# Recognition of a nucleotidyltransferase domain by a helical minibinder

The target is a nucleotidyltransferase domain-containing protein from Bacillota. Its binding site spans helices, strands and loops, and mixes charged and hydrophobic side chains. A 73-residue minibinder meets it with two helices.

Target sequence: MSKEVVQVRILELNHILEELRSALCHIFGNKLNHIWLYGSYARGDNDEESDLDILALVDLSKNELAAYRREVSDLSSELDLQYGVLLSIKLQDTETFHRYSDSLPFFQNVIKEGISIV

Starting binder: NEARERIRTYLRLLRRVLRRLAEALAEREAAEDDDDESDEYDYFFEFDLYSLGRQAPRVIEALEIAMREMARQ

This is the structural model for those sequences.
């Protein structure tokens, strides 16, 4: 029954998201402002081929965020292999996100359809 | 058989990495003519390319290990 399969996938999704939240909190500490789940998983129309789309808002400048690309990429790769999903993690400085939240279609879509996990 | 299931999983992951790389390029190309959006989409593309480019070799290595394990059985 598709209802039971959906509930099992919701429990697995929540576990992956909690591990992700914990790891990002470890990396960024009190600079981690917010984590958005967006895309098909947030809309509920995901399938086996869907990416798990994550936008992490961090209270650092874009230049400072560049130093974290390797660590976040390695985290994503570890979770991908462990859970058999493809995480698409974007790092975004909080100031730019709020500055363009009314004009950049990507940020508008995240706000419109996204689910907060922090 | 756990090795066989891991092989299926890793093949699926590799297919998705390649698909996401192609999509990231297409998204950047679609945004090239918008000055404001182009800067942010260049940022997104560079990060996606970096992350996916590191992920692909790790999936290939995991696949190779799983295939060796299956061949021993």

All structures and binding effects described here are computed, not measured. Each candidate is compared with its parent, the best design so far. Target residues take three-letter names (Asp80), while binder residues are spelled out (glutamine 55).

## Candidate 1

Here is the prediction for tyrosine 10 to phenylalanine, leucine 13 to asparagine, tyrosine 43 to methionine and leucine 52 to serine: binding is sharply down. No reliable pose emerges. In the parent, leucine 13 lies against Leu81, Gly84 and Val85, a patch that may suit polar asparagine poorly, but no single mutation can be blamed.

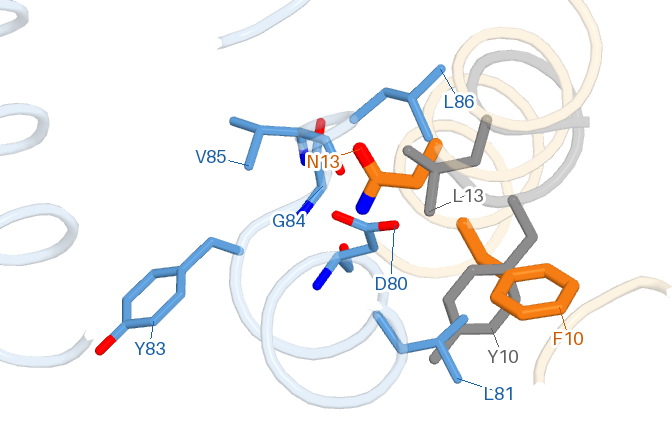
Leucine 13 to asparagine and tyrosine 10 to phenylalanine, overlaid on the parent's pose near Leu81, Gly84 and Val85, with old side chains gray, new ones orange and target residues blue. Dashes in these pictures mark polar contacts in a single prediction; some don't hold up in repeat predictions, and the text doesn't count them.

## Candidate 2

With tyrosine 10 to tryptophan, leucine 13 to proline, tyrosine 43 to glutamine and arginine 58 to glutamine, affinity falls steeply in silico. The pose is again uncertain. Proline may disrupt the first helix, and glutamine cannot reproduce the salt bridge from arginine 58 to Asp74.

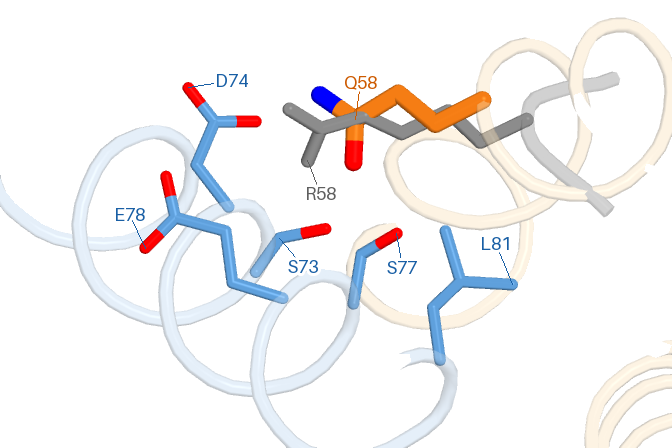
Arginine 58 to glutamine, overlaid on the parent's pose near Asp74 and Ser77.

## Candidate 3

With phenylalanine 44 changed to threonine, the binder is predicted to underperform its parent. The ring in the second helix rests against Lys90, Phe106 and Phe107. Threonine keeps Lys90 and hydrogen bonds to Gln92 but reaches neither aromatic residue. The new bond apparently cannot repay the lost hydrophobic contact.

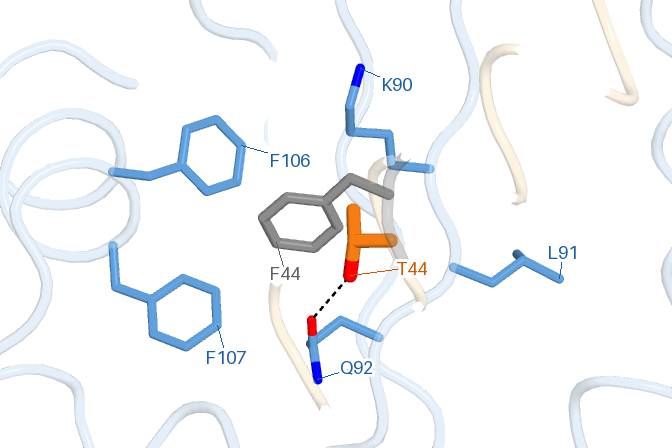
Phenylalanine 44 to threonine, with Lys90, Gln92, Phe106 and Phe107.

## Candidate 4

The mutations are leucine 13 to methionine, glutamate 37 to proline and glutamine 55 to phenylalanine. The computed outcome is a decline. Methionine loses Val85, and proline gives up Leu104 and Pro105. Phenylalanine 55 reaches Leu81 and Leu86 but forfeits hydrogen bonds to Ser76 and Asp80, possibly a poor exchange beside a carboxylate.

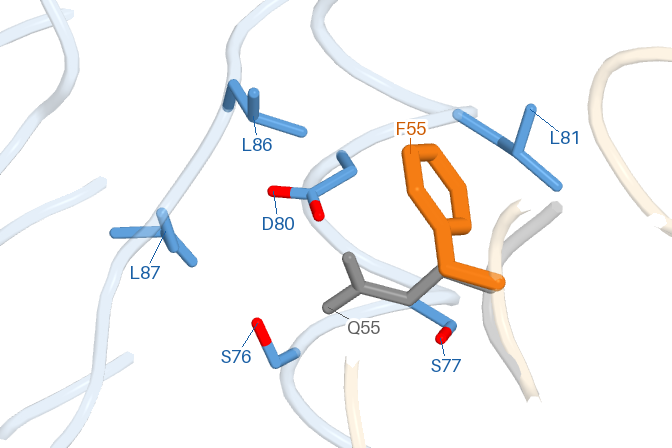
Glutamine 55 to phenylalanine, with Ser76, Asp80, Leu81 and Leu86.

## Candidate 5

The affinity of the tyrosine 10 to methionine variant is estimated to be close to the parent's. Both side chains touch Leu81, so this contact in the first helix seems not to require a ring.

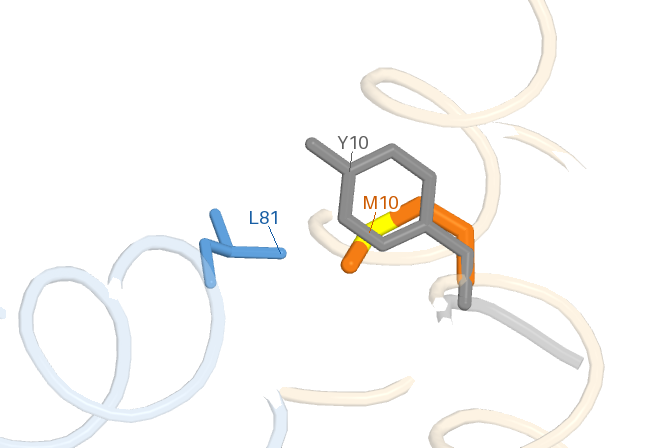
Tyrosine 10 to methionine, beside Leu81.

## Candidate 6

For predicted binding, glutamine 55 to lysine is highly beneficial. Glutamine hydrogen bonds to Ser76 and Asp80. Lysine keeps the Ser76 bond, forms a salt bridge with Asp80, touches Leu86 and hydrogen bonds to the Leu87 backbone. Its long chain and charged tip probably suit this junction of a target helix and strand, where oxygen atoms can surround the amine. This candidate becomes the parent.

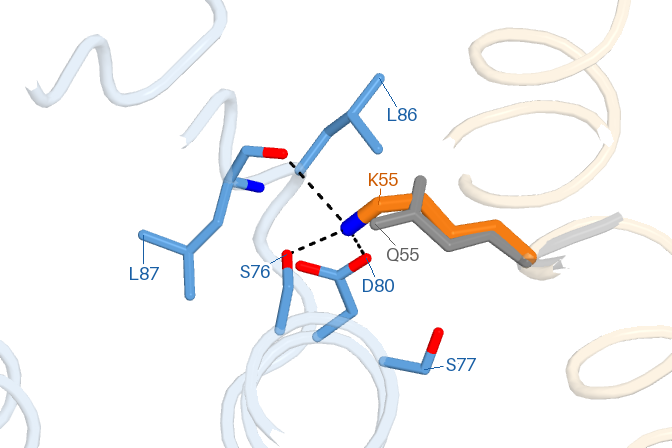
Glutamine 55 to lysine, with Ser76, Asp80, Leu86 and Leu87.

## Candidate 7

For tyrosine 43 to phenylalanine, phenylalanine 47 to glutamine and arginine 58 to lysine, the prediction is that binding is up. Position 43, which hydrogen bonded to the Leu91 backbone, now leans on Lys62 and Leu65. Glutamine 47 takes over bonding to that backbone while staying against Arg69, and lysine 58 pairs with Asp74. Satisfying the strand while adding nonpolar contact may explain the gain, though the contributions are inseparable. All three mutations are carried forward.

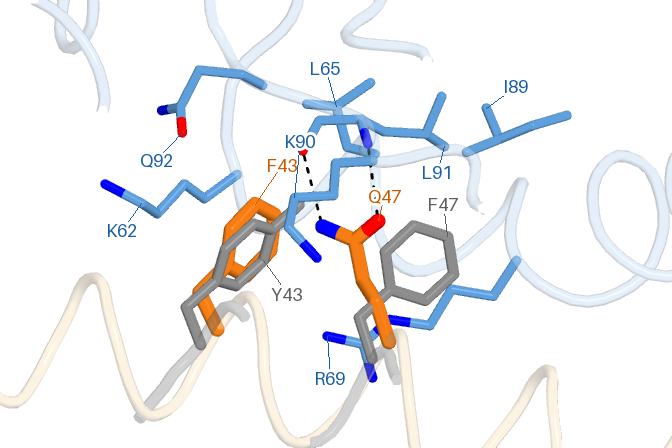
Phenylalanine 47 to glutamine and tyrosine 43 to phenylalanine, with Lys62, Leu65, Arg69 and Leu91.

## Candidate 8

With arginine 12 to leucine, arginine 16 to glutamine, glutamate 40 to serine and phenylalanine 43 to methionine, modelled affinity is on par with the parent's. Leucine 12 meets Glu49, glutamine 16 preserves contact with Glu49 and Leu86, and methionine 43 shifts to Phe107. Serine 40 drops the links to Lys62 and Gln92, which appear dispensable or compensated.

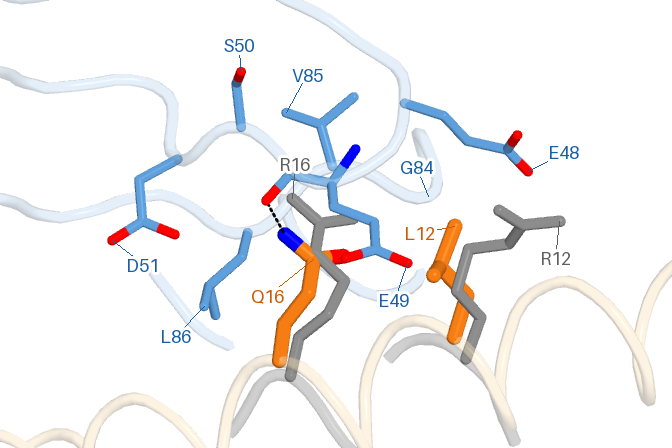
Arginine 16 to glutamine and arginine 12 to leucine, near Glu48, Glu49 and Leu86.

## Candidate 9

Given arginine 16 to valine, phenylalanine 43 to aspartate and arginine 54 to alanine, the binder is expected to perform like its parent. Valine still covers Glu49 and Leu86, suggesting that position 16 needs no charge. Aspartate 43 forms salt bridges with Lys62 and Arg69, perhaps offsetting the one that position 54 loses with Asp74.

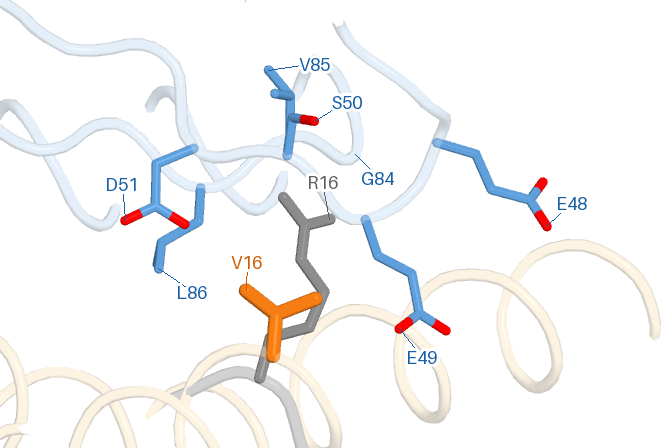
Arginine 16 to valine, with Glu49 and Leu86.

## Candidate 10

The mutations are arginine 12 to asparagine, glutamate 40 to aspartate and lysine 58 to serine. The computed outcome is essentially no change. Position 12 had little contact to lose. The shorter residues at 40 and 58 abandon salt bridges to Lys62 and Asp74, so neither pairing seems essential.

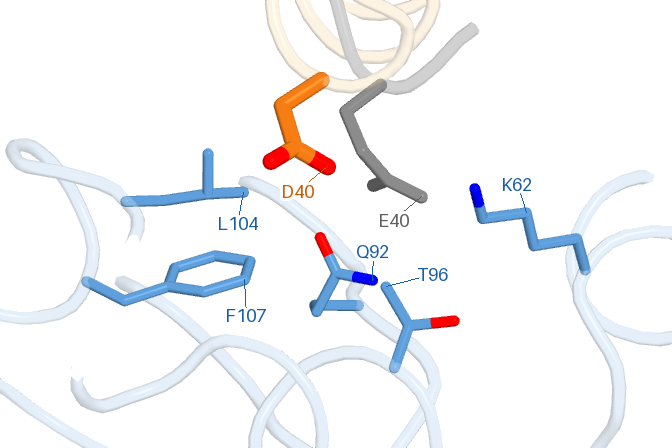
Glutamate 40 to aspartate, with Lys62, Gln92, Thr96 and Leu104.

## Candidate 11

With arginine 12 to tyrosine, arginine 20 to histidine, glutamate 40 to lysine and phenylalanine 44 to isoleucine, estimated affinity is far below the parent's. Tyrosine gains hydrogen bonds to Glu48 and Glu49, but histidine loses the Asp51 salt bridge. Lysine 40 leaves Lys62 for Tyr100 and Leu104, and glutamine 47 loses its Leu91 bond. Isoleucine retains the ring's neighbours, though perhaps not its fit. Any of the losses may contribute.

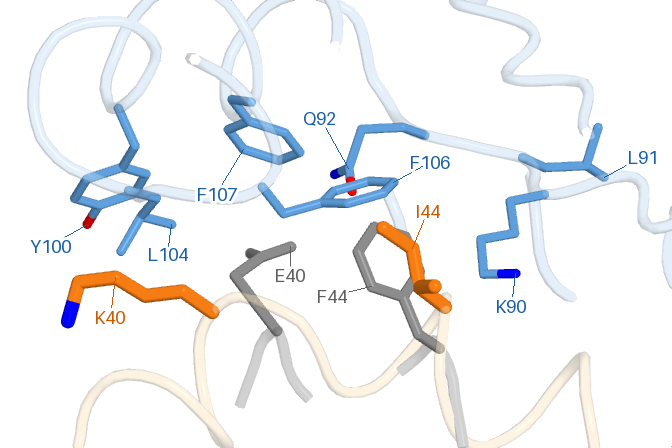
Phenylalanine 44 to isoleucine and glutamate 40 to lysine, with Tyr100, Leu104, Phe106 and Phe107.

## Candidate 12

Together, leucine 13 to alanine, arginine 20 to lysine and phenylalanine 43 to glutamate are harmful to predicted binding. Lysine 20 keeps the Asp51 salt bridge and adds Asp53 and Ser88, although it sits near the like-charged Lys90. Glutamate 43 pairs with Arg69. Alanine 13, however, no longer reaches Asp80 or Leu86, and that lost packing may outweigh the polar gains.

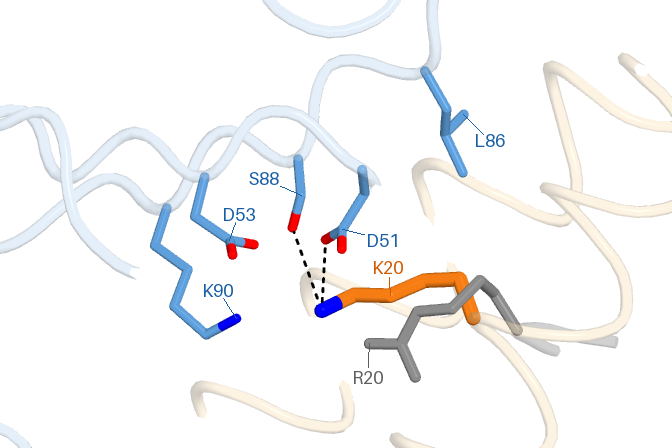
Arginine 20 to lysine, with Asp51, Asp53, Ser88 and Lys90.

## Candidate 13

Here is the prediction for arginine 54 to tyrosine: binding is flat. Arginine touches Arg70 and pairs with Asp74. Tyrosine lies along Ser73, Asp74 and Ser77 and hydrogen bonds to Asp74, while lysine 58 loses its bridge to that residue. Added surface contact seems to balance the lost charge pairing.

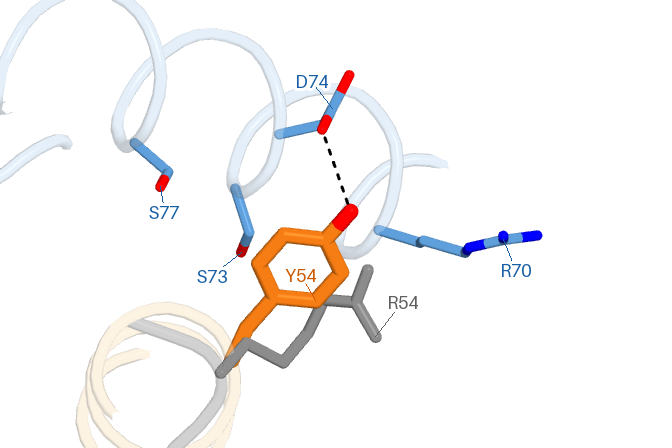
Arginine 54 to tyrosine, with Arg70, Ser73, Asp74 and Ser77.

## Candidate 14

With leucine 13 to lysine, glutamate 40 to lysine and phenylalanine 43 to aspartate, affinity drops greatly in silico. Lysine 13 reaches Leu81 and the Asp80 backbone but leaves Leu86. Lysine 40 trades its polar partners for Leu104, and aspartate 43 touches Lys62 without a salt bridge. Since candidate 9 tolerates that aspartate, suspicion falls on the lysines, each a charge beside hydrophobic surface.

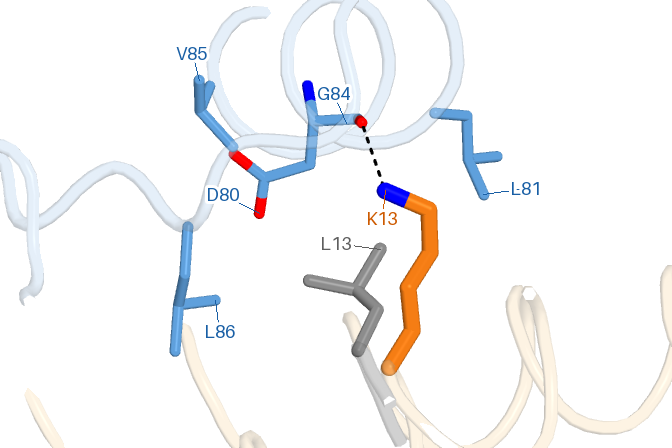
Leucine 13 to lysine, with Asp80, Leu81 and Leu86.

## Candidate 15

Given phenylalanine 44 to glutamine, serine 51 to glutamine and lysine 55 to methionine, the binder is predicted to underperform its parent by a wide margin. The glutamines add hydrogen bonds to Ile89, Leu91 and Gln92. Yet position 44 leaves Phe106 and Phe107, and methionine cannot make lysine's bonds to Ser76, Asp80 and Leu87. Candidates 3 and 6 suggest that both losses matter.

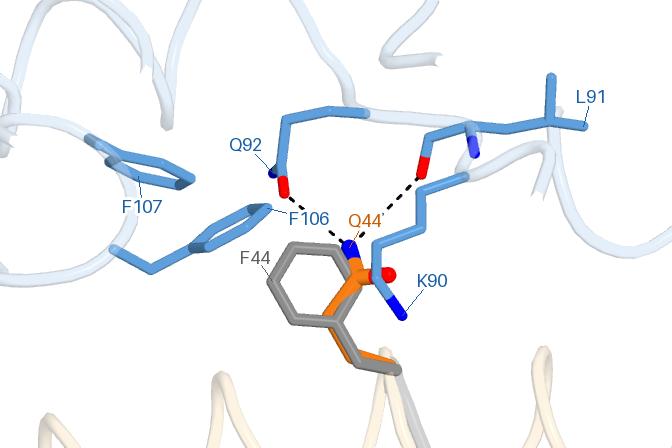
Phenylalanine 44 to glutamine, with Leu91, Gln92, Phe106 and Phe107.

## Candidate 16

The mutation is valine 59 to threonine, and the computed outcome is no appreciable change. These similarly shaped side chains only graze Leu81, which probably explains the indifference.

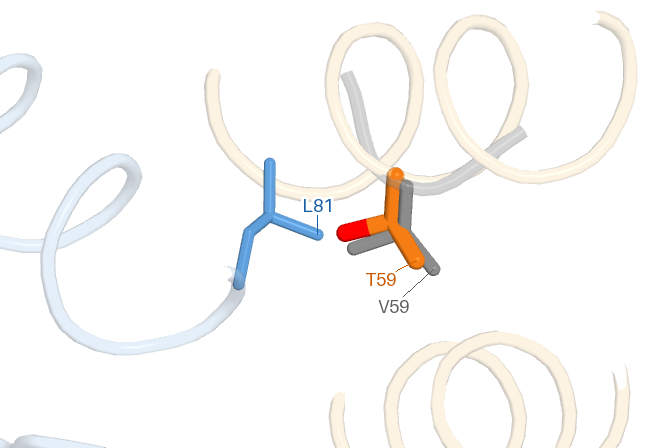
Valine 59 to threonine, near Leu81.

## Candidate 17

With arginine 16 to leucine, glutamate 40 to valine, serine 51 to threonine and arginine 54 to tyrosine, estimated affinity is higher than the parent's. Leucine keeps Glu49 and Leu86, while arginine 12 now hydrogen bonds to the Glu48 and Gly84 backbones. Valine 40 meets Tyr100 and Leu104 without the charge that lysine brought there. Threonine bonds to Ser73, which serine only brushed, and tyrosine lies as in candidate 13. Because tyrosine alone is neutral, the gain presumably involves the other mutations. All four are kept.

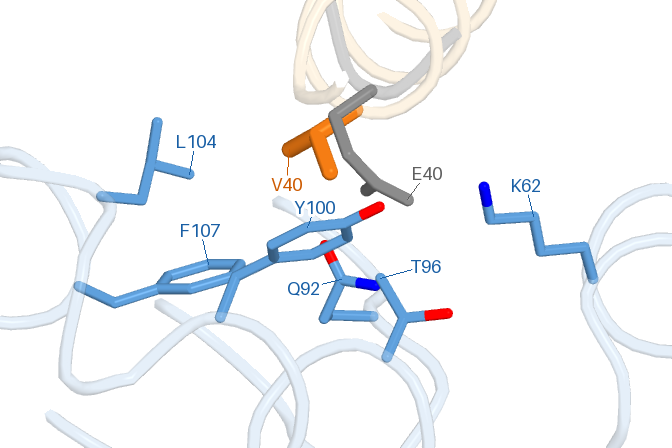
Glutamate 40 to valine, with Lys62, Gln92, Tyr100 and Leu104.

## What the target wants

Candidate 17, which inherits the mutations of candidates 6 and 7, is the best design and is predicted to bind far better than the start, with a confidently modelled interface.

Final binder: NEARERIRTYLRLLRLVLRRLAEALAEREAAEDDDDESDVYDFFFEQDLYTLGYKAPKVIEALEIAMREMARQ

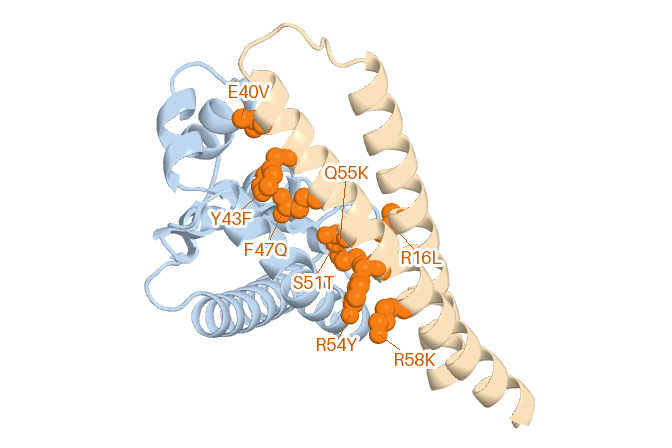
The final complex, with the target pale blue, the binder pale orange and side chains that differ from the start as orange spheres.

The predictions most clearly favor lysine at binder position 55, engaging Ser76, Asp80 and the Leu87 backbone, and phenylalanine at 44, against Phe106 and Phe107. Each is supported by a single mutation. Evidence from combinations favors leucine 13 on the Leu81 to Leu86 patch, glutamine 47 bonded to the Leu91 backbone, valine 40 against Tyr100 and Leu104, and threonine 51 at Ser73. Arginine 20 is worth keeping opposite Asp51, while positions 10, 12, 16, 43, 54, 58 and 59 accept some variety.

The predictions disfavor nonpolar residues at 55, loss of the ring at 44 and, less certainly, lysine at 40 or any tested replacement of leucine 13. On this surface, extra polar bonds do not appear to make up for losing those hydrophobic anchors.